Interviewer: A tyrosine, with its broad ring and hydrogen-bonding tip, sits on a strand of our target, the Inhibitor I9 domain-containing protein from Ceratopteris richardii.

The target sequence is: MVEEAKVYIVYMERQERASPETLESSHLQILTSLLGSEEAAMAALLYSYKTTVNGFSAKLTSAQAEELRGKPGVLQVTESQTFQLQGETATTKPNVM

The binder is a nanobody, starting as: QVQLQESGGGLVQPGGSLRLSCIASGRDSDLDATGWFRQVPGKERTFVSGINFILEEMYYVNSVKGRFTISRDRAKNTVYLQMNSLKPEDTAVYYCAAQDIHKGKEYWGQGTQVTVSS

Computed backbone of the complex, before any changes:
Amino acid sequence: MVEEAKVYIVYMERQERASPETLESSHLQILTSLLGSEEAAMAALLYSYKTTVNGFSAKLTSAQAEELRGKPGVLQVTESQTFQLQGETATTKPNVM
Amino acid sequence: QVQLQESGGGLVQPGGSLRLSCIASGRDSDLDATGWFRQVPGKERTFVSGINFILEEMYYVNSVKGRFTISRDRAKNTVYLQMNSLKPEDTAVYYCAAQDIHKGKEYWGQGTQVTVSS
């Protein structure tokens, strides 16, 4: 039986002096450790939260989400059945603000 | 669209107090977290304090612990930063930032100047 991936929101400890780039890199690092490769991590990652909240959203199985709950620096892992990036109904070009 | 408006900045003497406000308005202004950042000219914007509404947690950088208090008035959709025992090194433009976690959106205000000087 293949376990279905769902969207999870992962809340992590807020680092005092970490830059947005450092936070974003740490999200990929924890996912890489969880999923076994950076390629798998990039495919699973949906969004990195790097201002007030440190954390990310990702497509994970429930077993993977449970494994994350035990990792240092992870505060909470919550399934989001309502997650939707704003503007997902139309293709947008990359534009970093 | 969510709009953030800061207010409450100003000129104050060392040891004084100010209270900053960040009011969120517009459609879909149900935000999941709000925080304060500050910026001195020529340097990058740095985190000061934040509140995660989902986990109900408050965060403070060490340089402001015991002096600054973040709080929320949900009915007014406003987050406050009470700044006590102000020091010259607190001089900066203060920005609020808010996050809508479930839509992957982040919003910034325009900033309010805080100047601590004799």
């Amino acid at each position: 039986m293949v376990e279905e991936a769902k969207v999870y929101i992962v809340y992590m400890e807020r680092q005092e002096r970490a830059s947005p780039e450092t936070l974003e890199s740490s999200h990929l690092q924890i996912l890489t450790s969880l999923l076994g490769s950076e390629e798998a991590a990039m495919a699973a990652l949906l969004y990195s939260y790097k201002t007030t909240v440190n954390g990310f959203s990702a497509k994970l199985t429930s077993a993977q989400a449970e494994e994350l709950r035990g990792k240092p620096g992870v505060l909470q892992v919550t399934e989001s059945q309502t997650f939707q990036l704003q503007g997902e109904t139309a293709t947008t070009k990359p534009n970093v603000m | 669209q969510v709009q953030l408006q800061e207010s409450g900045g100003g000129l104050v003497q060392p040891g004084g107090s100010l209270r900053l406000s960040c009011i969120a308005s517009g459609r879909d202004s149900d935000l999941d977290a709000t925080g304060w950042f500050r910026q001195v000219p020529g340097k990058e914007r740095t985190f000061v304090s934040g509140i995660n509404f989902i986990l109900e947690e408050m965060y403070y950088v060490n340089s402001v612990k015991g002096r600054f208090t973040i709080s929320r008035d949900r009915a007014k959709n406003t987050v406050y930063l009470q700044m006590n025992s102000l020091k010259p090194e607190d001089t900066a433009v203060y920005y609020c930032a808010a996050q809508d976690i479930h839509k992957g959106k982040e919003y910034w205000g325009q900033g309010t100047q805080v100047t601590v000087s004799s």

Numbering runs sequentially along each chain rather than by an antibody scheme. What are the comparisons based on?

Designer: Every structure and ranking here is computed, and none is a measurement of affinity. Each design is compared with the parent, the best design so far.

Interviewer: What does Lys103→Leu do in the binder's CDR3?

Designer: It ranks worse. Lys103 makes a backbone-to-backbone hydrogen bond with the target's Gln86, whereas the leucine design cannot be placed reliably on the target. Leucine has the same backbone groups, so that contact doesn't explain the drop.

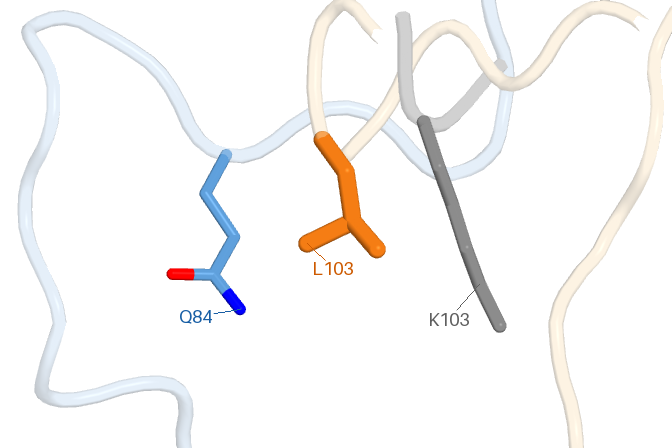
Binder mutation Lys103→Leu near target Gln84, with the old side chain gray, the new one orange and the target's residues blue. Here and below, any dashes link polar atoms that lie close in one sampled model; the discussion ignores those that don't recur across predictions.

Interviewer: And Gly35→Leu, in CDR1?

Designer: By the model, this design is less likely to bind. The glycine backbone hydrogen-bonds to the target's Thr52, and with leucine no dependable complex emerges. A bulky side chain may not fit this parent's arrangement, and the starting design stays.

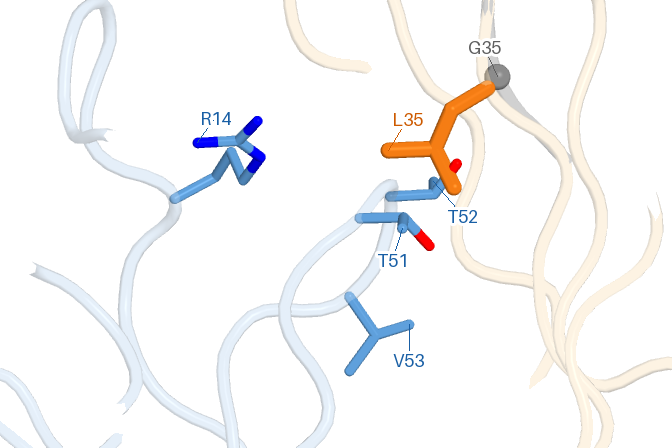
Binder mutation Gly35→Leu, laid onto the parent's pose, with target Arg14, Thr51, Thr52 and Val53.

Interviewer: What about Asn52→Ile + Tyr59→Asn + Ile101→Val?

Designer: That ranks far better and becomes the parent. In CDR2, Asn52 only grazes the target's Tyr11 and Val53, while isoleucine rests against Tyr11. Binder position 59 meets target Arg14 with either side chain. In CDR3, Val101 gives up target Val53 but still lies against Ile9 and Tyr49, the strand tyrosine, keeping its backbone hydrogen bond to the latter.

Elsewhere, the binder's Gly35 loses its bond to target Thr52, and its Gln99 trades target Thr51 and Thr52 for Tyr49. A hydrophobic side chain plausibly suits the Tyr11 ring better than an amide does, but no single mutation can take the credit.

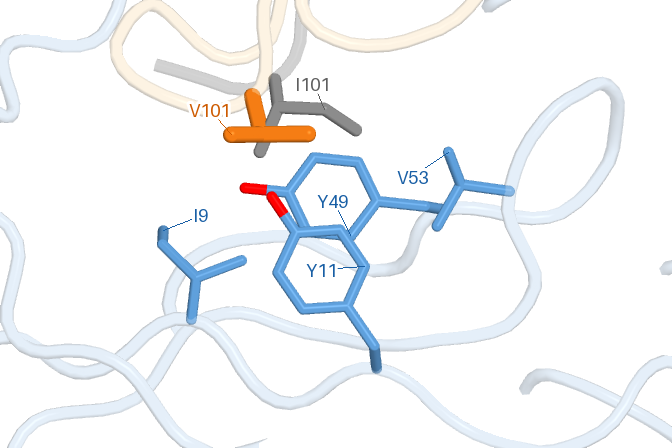
Binder mutation Ile101→Val among target Ile9, Tyr11, Tyr49 and Val53.

Interviewer: How does Gly104→Pro fare in CDR3?

Designer: It ranks better and is carried forward. Glycine offers a backbone hydrogen bond to the target's Tyr47, while proline nestles among target Tyr47, Tyr49, Phe83 and Leu85. Covering that hydrophobic patch, and perhaps stiffening the loop, seems to outweigh the lost bond. The binder's framework Asn62 also gains contacts with target Glu16, while its Lys103 loses the backbone bond to target Gln86.

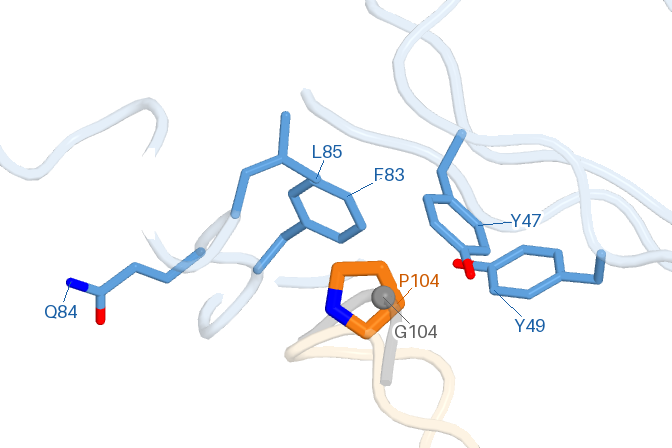
Binder mutation Gly104→Pro with target Tyr47, Tyr49, Phe83 and Leu85.

Interviewer: What happens next door, with Lys105→Gln?

Designer: The ranking hardly moves, so lysine stays. Both side chains only brush the target's Gln86, which suggests that the positive charge contributes little here.

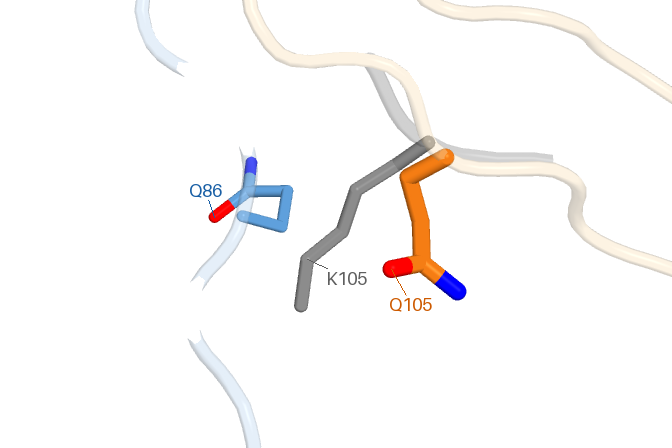
Binder mutation Lys105→Gln beside target Gln86.

Interviewer: And Ala33→Pro, in CDR1?

Designer: That design ranks worse. Alanine just reaches the target's Thr52 and Val53, and proline presses against both. The binder's Gln99 gains a hydrogen bond to target Thr52 but leaves Tyr49, and the framework loses packing against target Thr52 and Glu16. The ring may improve its own contacts at its neighbours' expense.

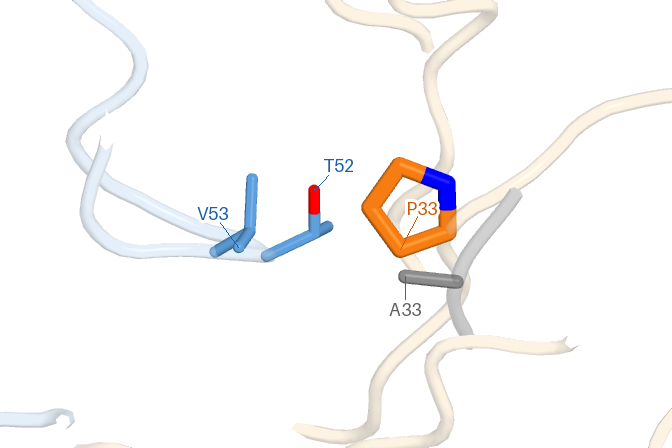
Binder mutation Ala33→Pro beside target Thr52 and Val53.

Interviewer: Where does Lys103→Ser land?

Designer: About level with the parent, which is kept. In this parent, lysine only skims the target's Gln84, Leu85 and Gln86, and serine skims just Gln84. There appears to be little to lose by shortening it.

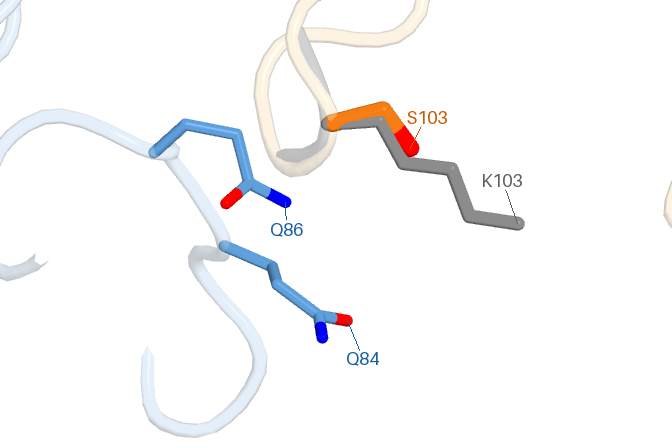
Binder mutation Lys103→Ser near target Gln84 and Gln86.

Interviewer: What comes of Pro104→Tyr?

Designer: It is about as likely to bind, by the model, and proline stays. Tyrosine keeps the target's Tyr47 and Tyr49 but exchanges Phe83 and Leu85 for contact and a hydrogen bond with target Ser57. The binder's His102 also loses its backbone bond to target Gln84. Gains and losses seem to cancel, with either ring able to cover the target's tyrosines.

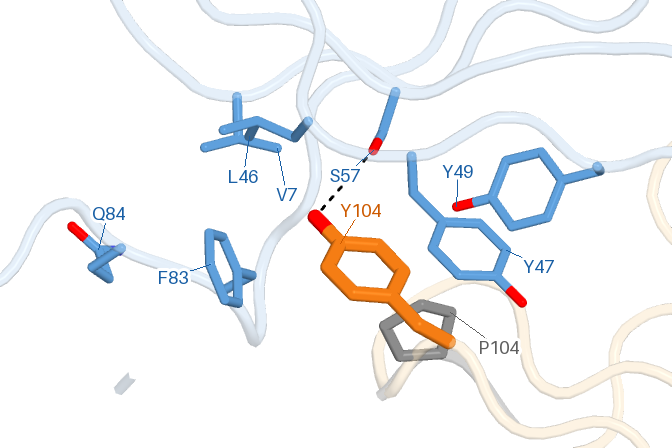
Binder mutation Pro104→Tyr with target Tyr47, Tyr49, Ser57 and Phe83.

Interviewer: And Glu57→Ser, in the binder's CDR2?

Designer: The rank is essentially unchanged, so the parent stands. Glutamate has only a glancing contact with the target's Leu75, and serine has no lasting contact at all. The backbone bond from binder Lys103 to target Gln86 returns, without evident benefit.

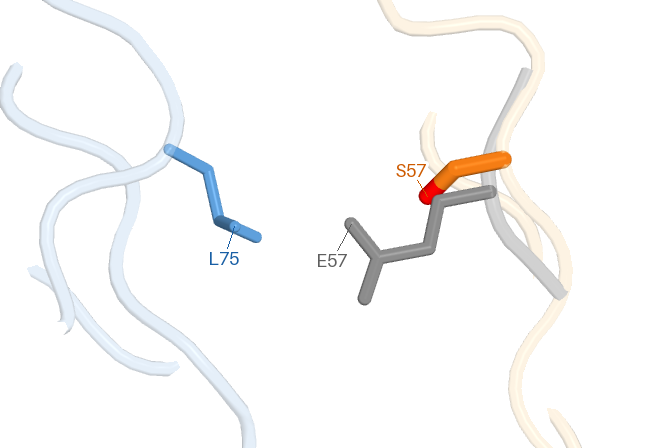
Binder mutation Glu57→Ser near target Leu75.

Interviewer: What about Glu106→Ala, in CDR3?

Designer: It ranks far worse. Glutamate lies against the target's Thr51 and hydrogen-bonds to it, while alanine scarcely reaches it. The binder's Asn62 also lets go of target Glu16, and new contacts from its His102 to target Thr82 and Phe83 don't compensate. The likely lesson is that this threonine needs a partner with enough reach to accept a hydrogen bond.

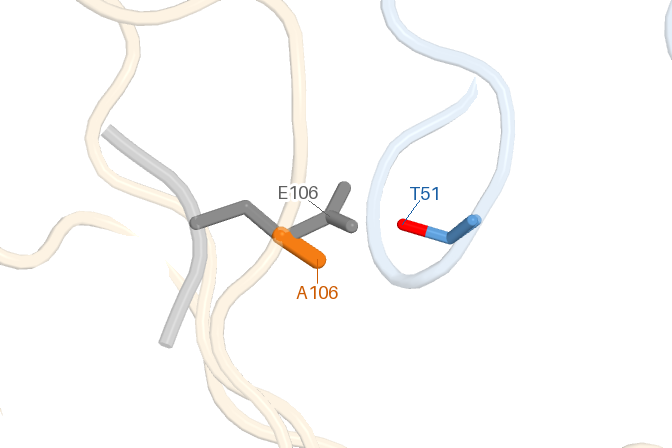
Binder mutation Glu106→Ala beside target Thr51.

Interviewer: How about Gln99→Arg, in the same loop?

Designer: The model makes it far less likely to bind. Arginine meets the target's Tyr49 and Val53 just as glutamine does, but the nanobody shifts position. Its Asp30 and Asp32 gain hydrogen bonds to target Thr82 and Tyr11, respectively, while its Asn62 loses target Glu16. A long, charged side chain may be hard to accommodate against this largely nonpolar spot.

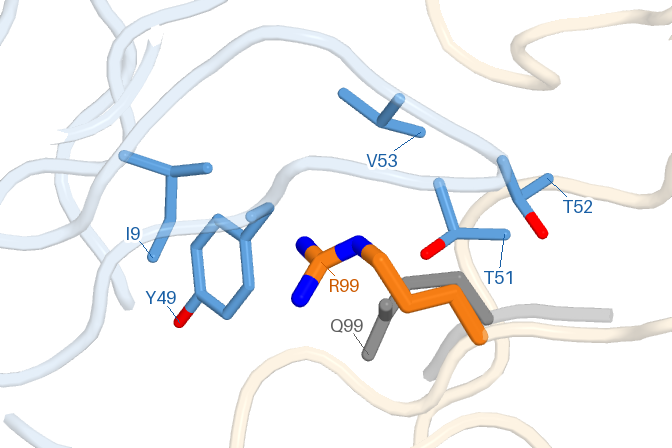
Binder mutation Gln99→Arg with target Ile9, Tyr49, Thr52 and Val53.

Interviewer: What does Ala33→Ile give?

Designer: A design that ranks worse. Isoleucine turns alanine's light touch on the target's Thr52 and Val53 into close packing, but binder Asn62 loses its hold on target Glu16. As with proline, extra bulk here seems to cost contacts elsewhere.

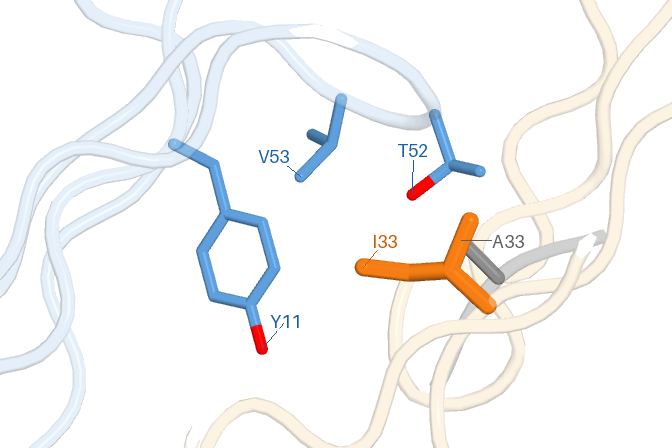
Binder mutation Ala33→Ile near target Tyr11, Thr52 and Val53.

Interviewer: And Lys103→Thr?

Designer: It roughly ties with the parent and isn't adopted. Like lysine, threonine only grazes the target's Gln84, Leu85 and Gln86. Polar residues appear interchangeable here. Leucine's poorer result comes from a different parent, so it could reflect either hydrophobicity or context.

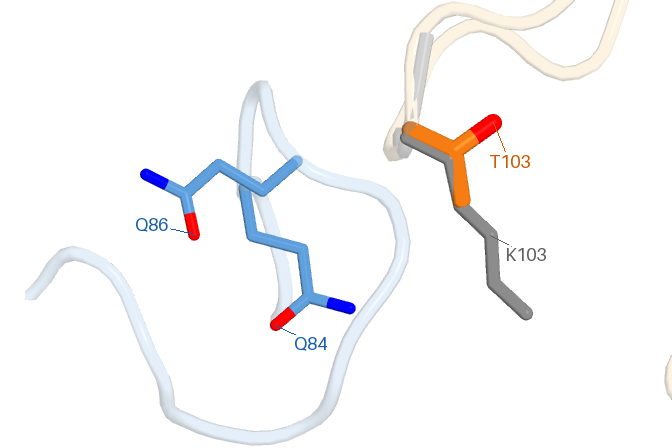
Binder mutation Lys103→Thr near target Gln84 and Gln86.

Interviewer: How does Ile52→Leu + Ala97→Gly + Gln99→Leu compare?

Designer: It ranks about the same, leaving the parent in place. Binder Leu52 still rests on target Tyr11, position 97 in CDR3 remains at the fringe of target Thr52, and Leu99 keeps glutamine's contacts with target Tyr49 and Val53. Position 99 may therefore serve mainly as uncharged packing in this parent, though the mutations could mask one another.

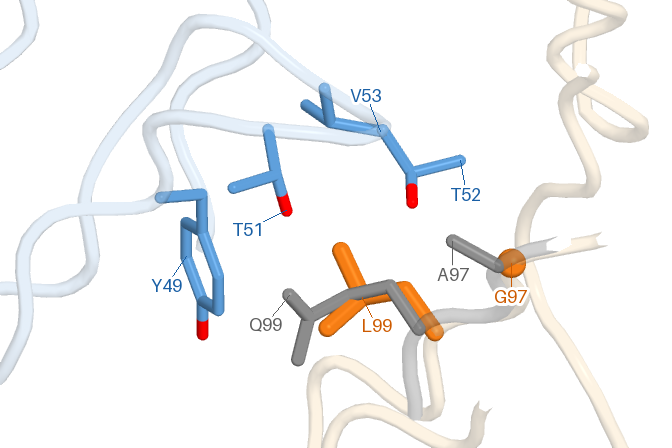
Binder mutations Gln99→Leu + Ala97→Gly with target Tyr49, Thr51, Thr52 and Val53.

Interviewer: And Gln99→Arg + His102→Phe + Lys103→Thr, all in CDR3?

Designer: Together they rank far worse, with no trustworthy placement on the target. In the parent, Gln99 meets target Tyr49 and Val53, and His102 hydrogen-bonds to target Ser80 and pairs its backbone with that of Gln84. Phenylalanine lacks histidine's polar ring atoms, which might matter. But Arg99 alone already ranks far worse and Thr103 alone is neutral, so phenylalanine's share is unknown.

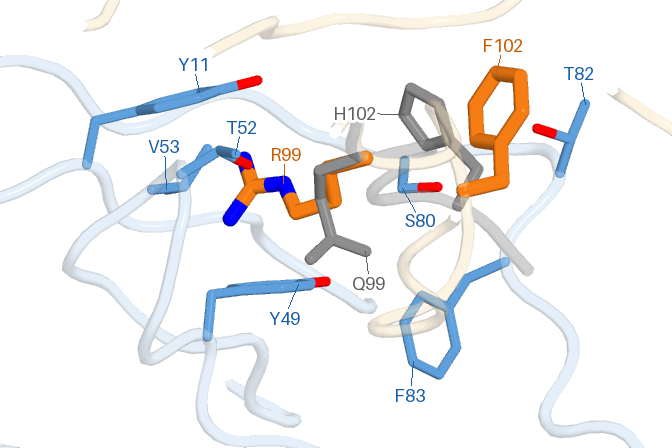
Binder mutations His102→Phe + Gln99→Arg, laid onto the parent's pose, with target Tyr49, Val53, Ser80 and Phe83.

Interviewer: What does Glu57→Asp do?

Designer: It makes no real difference to the ranking, and glutamate stays. Either acid only brushes the target's Leu75. Taken with the serine design, this suggests a position at the edge of the interface.

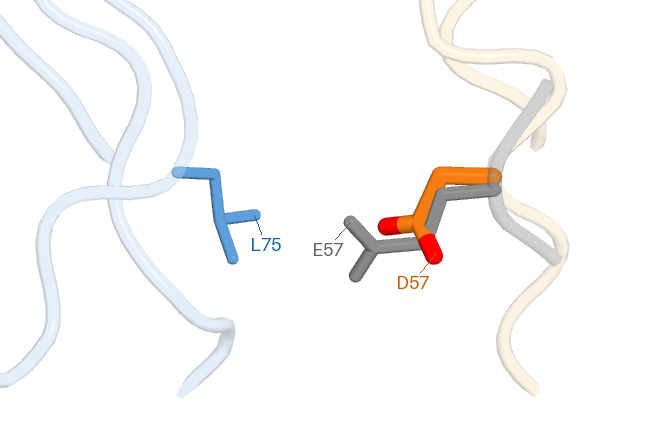
Binder mutation Glu57→Asp near target Leu75.

Interviewer: What about Gly35→Leu on the current parent?

Designer: Here it ranks better and becomes the new parent. Glycine by now hardly contacts the target's Thr52, whereas leucine fits against both Thr52 and Val53. The binder's Ile52 also reaches target Val53, and target Thr52 gains a hydrogen bond from binder Gln99 and packing from binder Glu106. Some framework contacts with target Thr51 and Glu16 are lost.

The same mutation ranks worse in the starting design, where glycine still has its backbone bond to target Thr52. The intervening mutations may have left a space that leucine can fill.

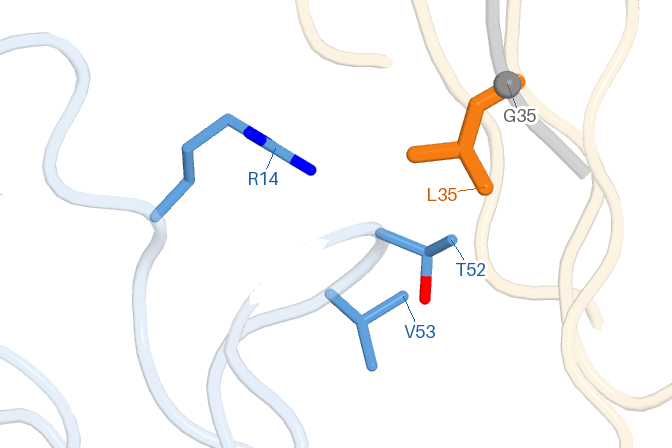
Binder mutation Gly35→Leu with target Arg14, Thr52 and Val53.

Interviewer: How does Asp32→Asn + Ile52→Met + Glu57→Ile fare?

Designer: It is far less likely to bind, by the model, and yields no reliable complex. In the parent, Asp32 in CDR1 and Glu57 only skim target Tyr11 and Leu75, respectively, while Ile52 sits against target Tyr11 and Val53. Flexible methionine might fit that surface poorly, or removing the negative charges might matter, but this design cannot separate the causes.

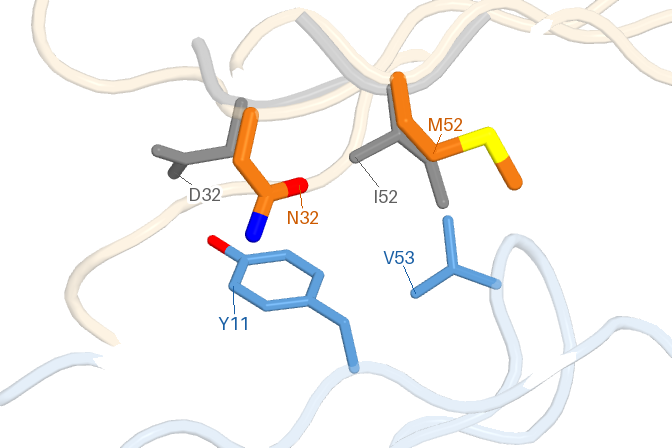
Binder mutations Ile52→Met + Asp32→Asn, laid onto the parent's pose, with target Tyr11 and Val53.

Interviewer: And Leu55→Ser, in CDR2?

Designer: That ranks worse, so leucine stays. Leucine lies against the target's Leu75 and Gln76, while serine retains only a faint contact with Gln76. The binder's Ile52 also loses target Val53. Serine is probably too small and polar to cover this stretch of strand.

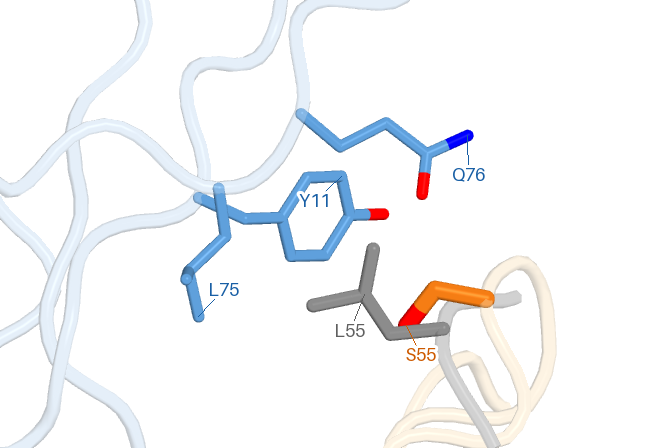
Binder mutation Leu55→Ser with target Tyr11, Leu75 and Gln76.

Interviewer: Which design is best overall?

Designer: The one carrying Gly35→Leu + Asn52→Ile + Tyr59→Asn + Ile101→Val + Gly104→Pro. It ranks far better than the start, and its interface is predicted with confidence.

Its sequence is: QVQLQESGGGLVQPGGSLRLSCIASGRDSDLDATLWFRQVPGKERTFVSGIIFILEEMNYVNSVKGRFTISRDRAKNTVYLQMNSLKPEDTAVYYCAAQDVHKPKEYWGQGTQVTVSS

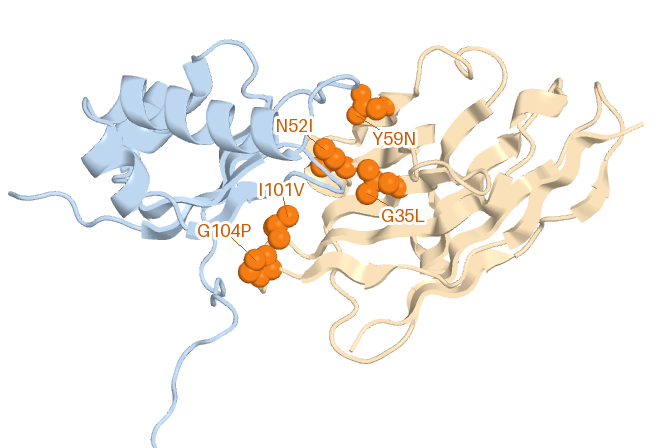
The whole final complex, with the target pale blue, the binder pale orange and the side chains that differ from the start as orange spheres.

Interviewer: So what does this target want from a binder?

Designer: The predictions favor hydrophobic cover for its strands. In CDR3, that means Val101 against target Ile9 and Tyr49, and a ring at 104, proline or tyrosine, against target Tyr47 and Tyr49. In CDR2, it means branched aliphatic side chains: Ile52 and Ile54 on target Tyr11, and Leu55 on target Leu75 and Gln76. In CDR1, Leu35 covers target Thr52 and Val53, though its benefit depends on the rest of the binder.

For the target's loop hydroxyls, they favor polar partners: binder Glu106 for Thr51, binder His102 for Ser80, and binder Gln99 for Thr52. The evidence is clearest for Glu106, while position 99 also accepts leucine in one combination.

They disfavor arginine at binder position 99, extra bulk at 33, and cutting back Leu55 or Glu106. Binder positions 57, 103 and 105 tolerate the polar replacements tried, but with no predicted gain in binding.